User: The target is an MpsC domain-containing protein of a Na+-translocating membrane potential-generating system, from unclassified Anaerolineae. Its sequence may cover just one domain.

Target: MAAVDSQEQYADLAQALQEFWEAYTGVRPARVRVAAGARAIAVWLEKAISPAEQQMASTQAGSEILQELEKRILEQAKPHIQQLVDEAIQHKSILAEVHLDLATGNVLGFFQLE

Starting minibinder, 94 residues: SRRRRRRFRKALEVARKLVEELREEGLEDLADAFEKFYRGIQEEFESGREELVQAYLEVFAKKFFFFAMRRLDRYRNRERIRELFEELRRIVRQ

A model of the two together, with the target as the first chain:
């Protein structure tokens, strides 16, 4: 990742995303990872759903019940996550994609810079 | 048990009313998401999976807290929503 400015900048963004997600959903991700390159930034929020949600998602019926609400939660969260990312890199991202993998409980965000 | 089943029926009725209040506030997308949620729980209840129903109602209440109740001061019907949500929490904790 050629555009990395400092470990402190990544650590600050990771902490900000972790705090945002906890404030927004009530679940503190176990870890947030950030990988930045010249043209894109990826973020991972690990274990971003509660143990009860993970148990619910372990079955097809529970996953289907949960899926629409989680999709809406992510769409509402996306501009806030994007703002945190844009502020950390001091650049406006062009495209933002954020996905929740219910099987793992991980949220993956991808932000294109150009 | 009959006692637990009556409790679940009451919780689902309260969840339905909470969704109706969101819809009356004009929060159609949020109401649609929560409606799909409680209808899914209702299907599990009717299938007899009572242990799953308790866990699902706990998730419903937690999600409703974070995505609806934390904006409570924005609602014209906030006292009604507060009453219904407190009733739901009470039932789910039993």
């Amino acid at each position: 990742m050629a555009a990395v400015d400092s470990q402190e900048q990544y650590a600050d963004l990771a902490q900000a995303l972790q705090e945002f997600w906890e404030a927004y959903t009530g679940v503190r991700p176990a870890r947030v990872r950030v990988a930045a390159g010249a043209r894109a930034i990826a973020v991972w929020l690990e274990k971003a759903i509660s143990p009860a949600e993970q148990q619910m998602a372990s079955t097809q019926a529970g996953s289907e019940i949960l899926q629409e609400l989680e999709k809406r939660i992510l769409e509402q969260a996306k501009p806030h996550i994007q703002q945190l990312v844009d502020e950390a890199i001091q650049h406006k991202s062009i495209l933002a994609e954020v996905h929740l993998d219910l099987a793992t409980g991980n949220v993956l965000g991808f932000f294109q810079l150009e | 048990s009959r006692r637990r089943r009556r409790r679940f029926r009451k919780a689902l009725e309260v969840a339905r009313k909470l969704v109706e209040e969101l819809r009356e506030e004009g929060l159609e997308d949020l109401a649609d998401a929560f409606e799909k949620f409680y209808r899914g729980i209702q299907e599990e209840f009717e299938s007899g999976r009572e242990e799953l129903v308790q866990a699902y109602l706990e998730v419903f209440a937690k999600k409703f807290f974070f995505f609806a109740m934390r904006r409570l001061d924005r609602y014209r019907n906030r006292e009604r929503i507060r009453e219904l949500f407190e009733e739901l929490r009470r039932i789910v904790r039993q």

What is the site like?

Model: It is mostly helical, with hydrophobic target residues M56, I65, L69 and I73 among charged E53, E68, E70 and R72. The binder meets it with helices 2 and 3. All structures and outcomes here are computed predictions, with nothing measured.

User: What does V59N do in the binder's helix 3?

Model: Predicted affinity falls. Valine rests against target A52, E53 and M56, whereas the asparagine design cannot be placed reliably. A polar amide probably fits this spot less well than a compact, branched side chain.

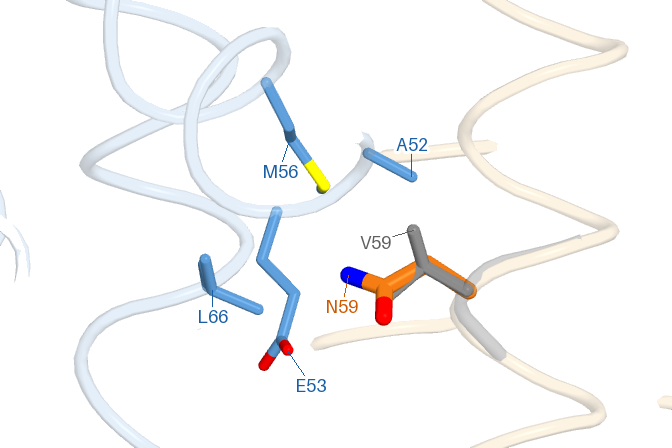
V59N laid onto the earlier design's pose near target A52, E53 and M56, with the old side chain gray, the new one orange and target residues blue. The close-ups each come from a single predicted structure, whose polar contacts are dashed; the discussion ignores those that don't recur across predictions.

User: And Y56I, on the same helix?

Model: It is expected to hurt. Tyrosine lies against target M56 and I65, and with isoleucine no dependable binding arrangement emerges. Hydrophobicity alone seems insufficient here.

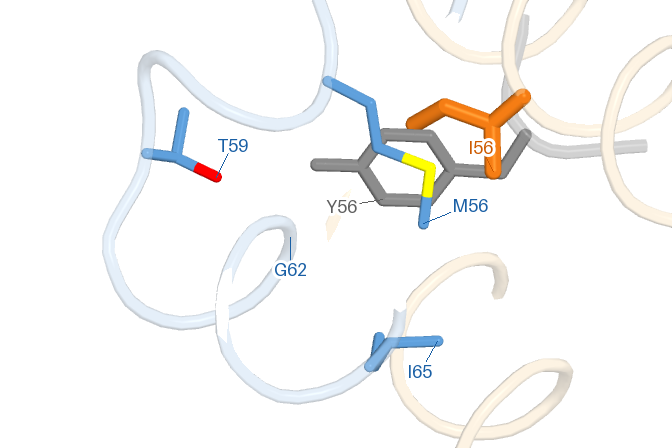
Y56I beside target M56 and I65.

User: What about F34H in helix 2?

Model: Predicted affinity is lower. Phenylalanine contacts target L69, while histidine leaves the binder's placement uncertain. The more polar ring may be a poorer partner for leucine.

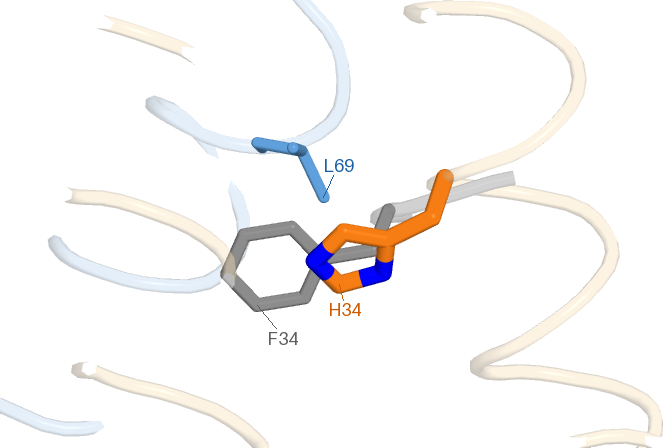
F34H with target L69.

User: How does Y56Q fare?

Model: It is predicted to be deleterious. Tyrosine's packing against target M56 and I65 gives way to an unresolved complex. An amide may be too polar for those neighbours.

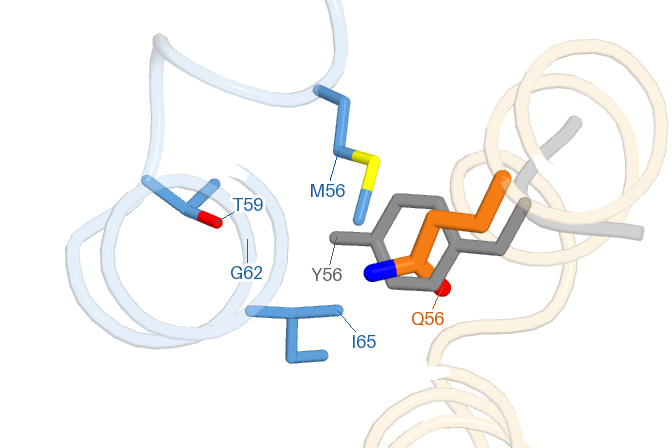
Y56Q near target M56 and I65.

User: What happens with V59W?

Model: Predicted affinity falls, so the starting design remains the parent sequence. Valine fits against target A52, E53 and M56, but the tryptophan design finds no convincing position, plausibly because the ring is too bulky.

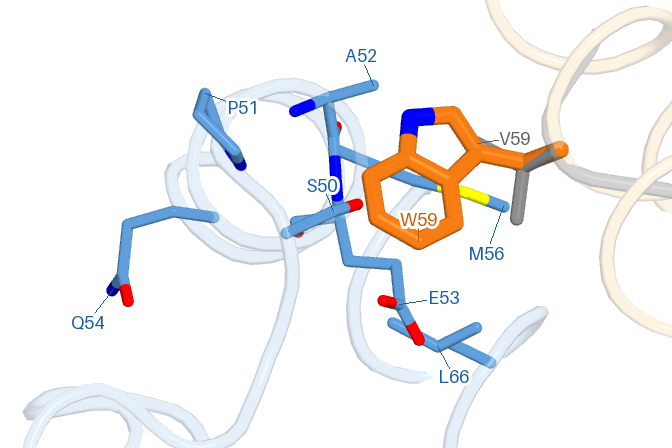
V59W laid onto the earlier design's pose, near target A52, E53 and M56.

User: And Y56M?

Model: Predicted affinity rises sharply, and this design becomes the parent sequence. The new methionine keeps contact with target M56 but not I65. Elsewhere, binder K36 gains a salt bridge to target E68, while target Q55 gains a backbone hydrogen bond from binder E51 and packing from L52. Binder A33 and F34 lose their packing against target L69, as does F37 against L66. Since isoleucine and glutamine both fare poorly, the position seems to favor a side chain that is both nonpolar and flexible, perhaps letting the helices resettle.

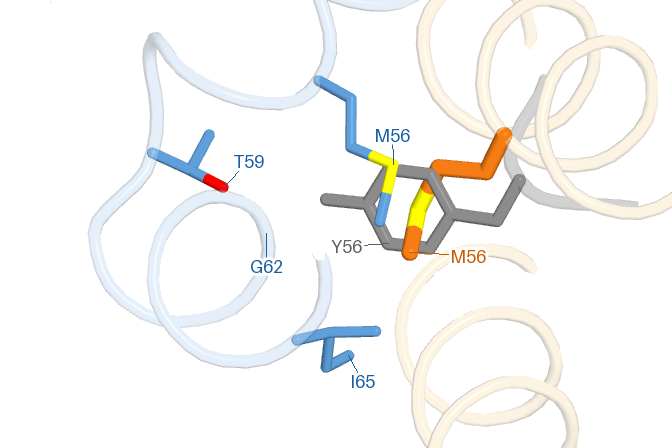
Y56M beside target M56, T59 and I65.

User: What does K63R do in helix 3?

Model: It is expected to hurt badly. Lysine forms salt bridges with target E53 and E70 and lies along L69 and I73. With arginine, the complex has no trustworthy arrangement. The charge is unchanged, so the broader guanidinium group may simply not fit.

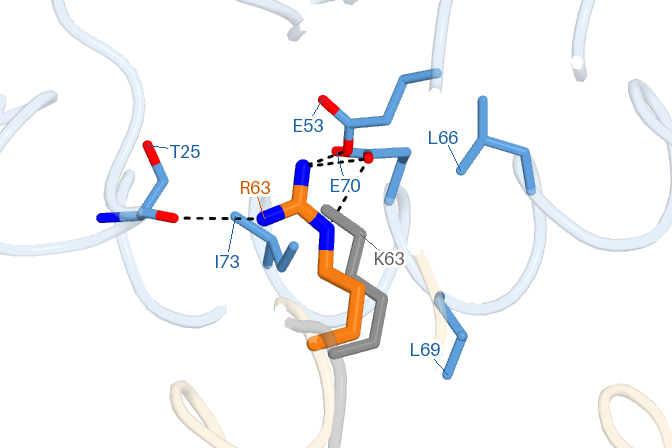
K63R among target E53, L69, E70 and I73.

User: How about A33V in helix 2?

Model: This substitution is predicted to be beneficial and joins Y56M in the parent sequence. Alanine only grazes target L69 and R72, whereas valine settles against L69. The added hydrophobic contact apparently outweighs losing the salt bridge from binder K36 to target E68.

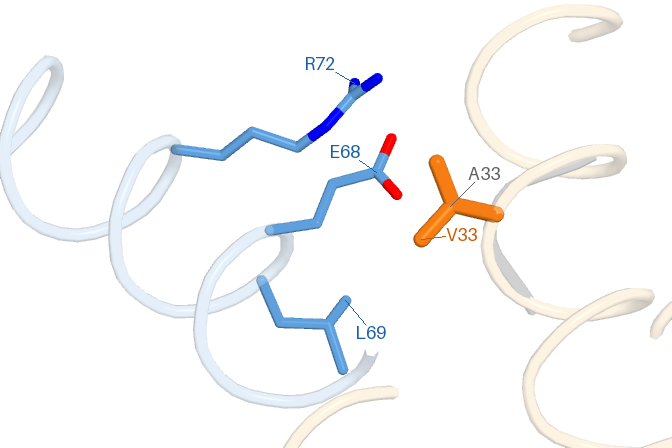
A33V near target E68, L69 and R72.

User: And L30D, a turn earlier?

Model: Predicted affinity is much lower. Leucine has no consistent target contact in the parent sequence, and aspartate gains a salt bridge with target R72, so the contacts do not explain the loss. Leucine may support the binder's own fold.

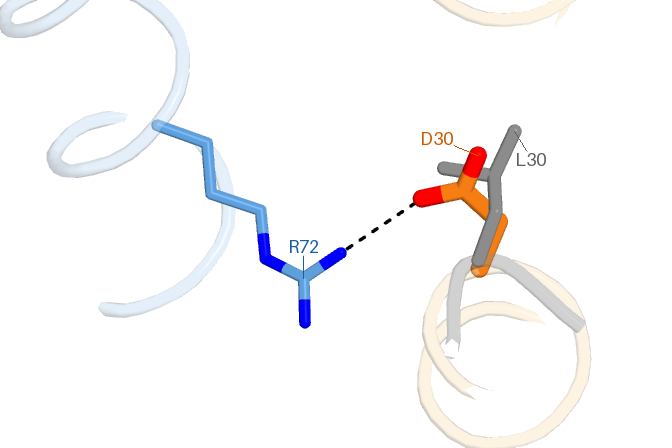
L30D with target R72.

User: What comes of L52Q in helix 3?

Model: Predicted affinity is higher, and the substitution is carried into the parent sequence. Leucine simply leans on target Q55. Glutamine hydrogen-bonds to target Q55, T59 and the backbone of M56, and also packs against that methionine. Binder E58 gains contact with target A52, and binder R70 a hydrogen bond to the backbone of target A23. An amide seems well suited to this polar edge.

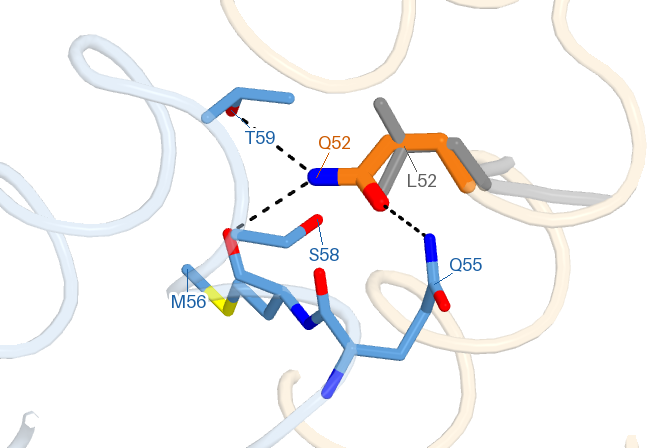
L52Q beside target Q55, M56, S58 and T59.

User: What about K36M in helix 2?

Model: It is predicted to be strongly deleterious. Lysine only brushes target I65 and E68, while methionine packs against both and binder V33 reaches target R72. These gains do not account for the result, though losing a positive charge near target E68 might.

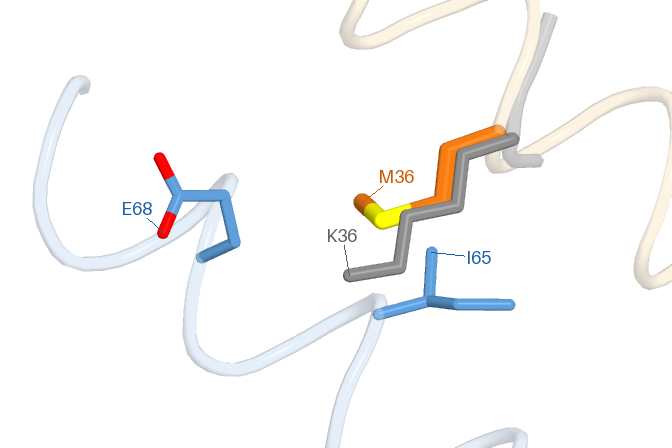
K36M near target I65 and E68.

User: And L12I in helix 1?

Model: Predicted affinity is about the same, and the parent sequence stays. Neither side chain makes lasting contact with the target. Binder R70 loses its hydrogen bond to the backbone of target A23, at no evident cost.

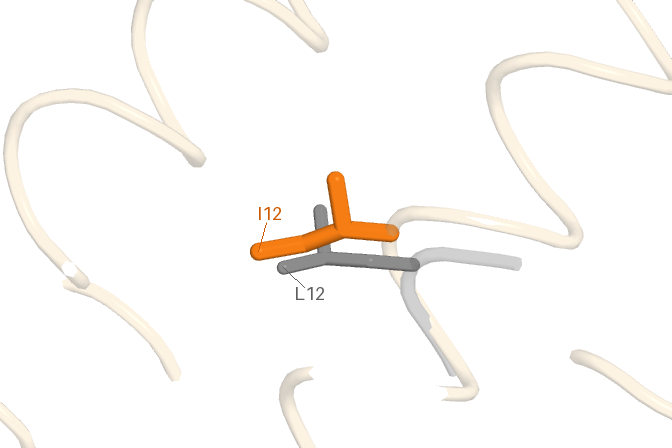
L12I, with no target residue close enough to draw.

User: How does V59T compare?

Model: It is predicted to be neutral, so valine is kept. Threonine retains the contacts with target E53 and M56 but not A52. It shares valine's size and branching, unlike asparagine or tryptophan, which suggests that shape matters more here than strict hydrophobicity.

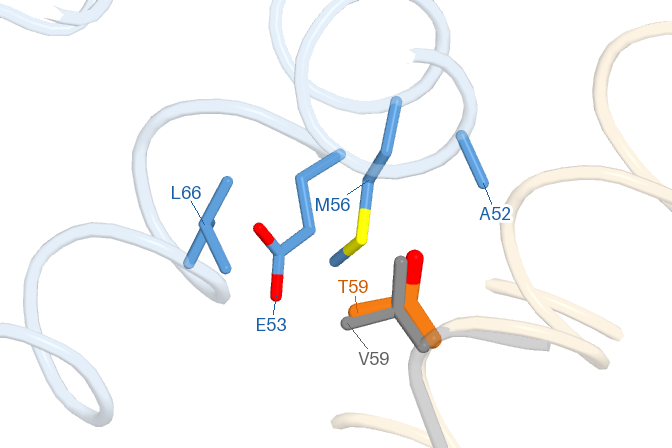
V59T beside target A52, E53 and M56.

User: What does F37Y do in helix 2?

Model: Predicted affinity falls steeply. Phenylalanine touches target M56, I65 and L69, and tyrosine loses L69. Binder V33 shifts from target L69 to R72, F66 leaves target I73, and R70 loses its hydrogen bond to the backbone of target Y24. A new hydrogen bond from binder K62 to the backbone of target G26 and packing of K63 against target E53 do not compensate. The hydroxyl is probably poorly accommodated in this nonpolar patch.

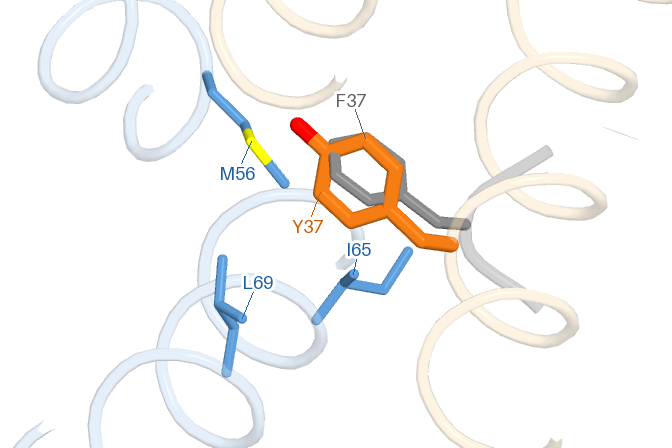
F37Y among target M56, I65 and L69.

User: And K62Q in helix 3?

Model: It is expected to make little difference and is not adopted. Lysine skims target G26, V27 and S50, and glutamine skims S50 and E53, while binder V33 gains contact with target R72. Position 62 looks peripheral.

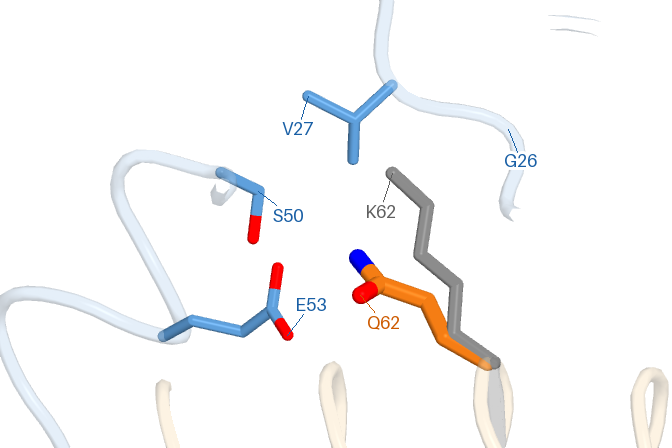
K62Q near target G26, V27, S50 and E53.

User: What about E51G on that helix?

Model: Predicted affinity is essentially unchanged, and the parent sequence stands. Glutamate and glycine both make only glancing contact with target Q55, so this side chain seems to contribute little.

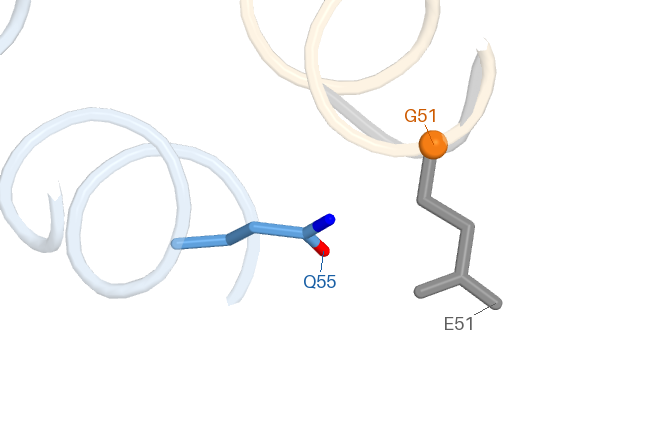
E51G with target Q55.

User: How does E44H fare in helix 2?

Model: It is expected to hurt considerably. Either residue hardly reaches target T59. Binder V33 gains contact with target R72, and R70 loses its hydrogen bond to the backbone of target A23, but each change also occurs in a neutral design. The contacts leave this result unexplained.

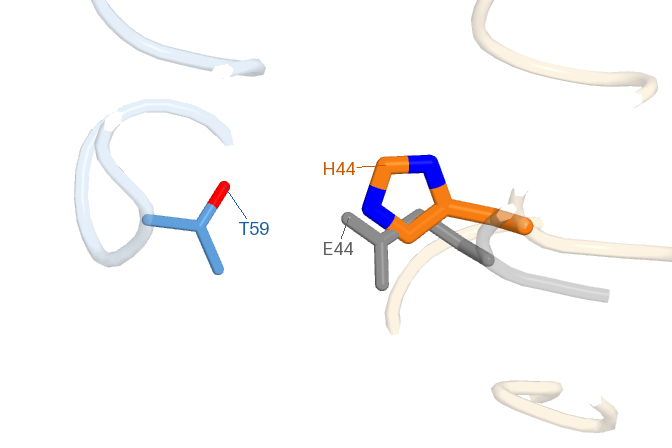
E44H with target T59.

User: Which design is best overall?

Model: The one carrying A33V, L52Q and Y56M. Its predicted affinity is far higher than the starting design's, and its interface is modelled with confidence.

Its sequence: SRRRRRRFRKALEVARKLVEELREEGLEDLADVFEKFYRGIQEEFESGREEQVQAMLEVFAKKFFFFAMRRLDRYRNRERIRELFEELRRIVRQ

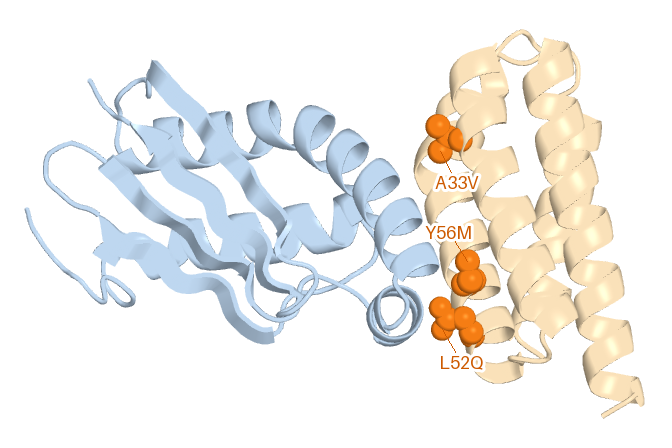
The whole final complex, with the target pale blue, the binder pale orange and the side chains changed by A33V, L52Q and Y56M as orange spheres.

User: What does this target want from a binder?

Model: The predictions favor a nonpolar centre over target M56, I65 and L69: valine at binder position 33, phenylalanine at 37, flexible methionine at 56, and a small branched residue, valine or threonine, at 59. Binder F66 and F67 extend that packing around target I73, though no substitution tests them.

Around this centre, they favor lysine at binder 63 for target E53 and E70, and glutamine at binder 52 for target Q55 and T59. Binder D29, R70 and R71, also untested, add polar links to target R72, the A23 and Y24 backbone, and Q76, respectively.

In the binder, the predictions argue against asparagine or tryptophan at 59, isoleucine or glutamine at 56, more polar rings at 34 and 37, and arginine at 63. They also favor keeping L30, K36 and E44, where the replacements tried sharply lower predicted affinity even though the original residues have little contact with the target.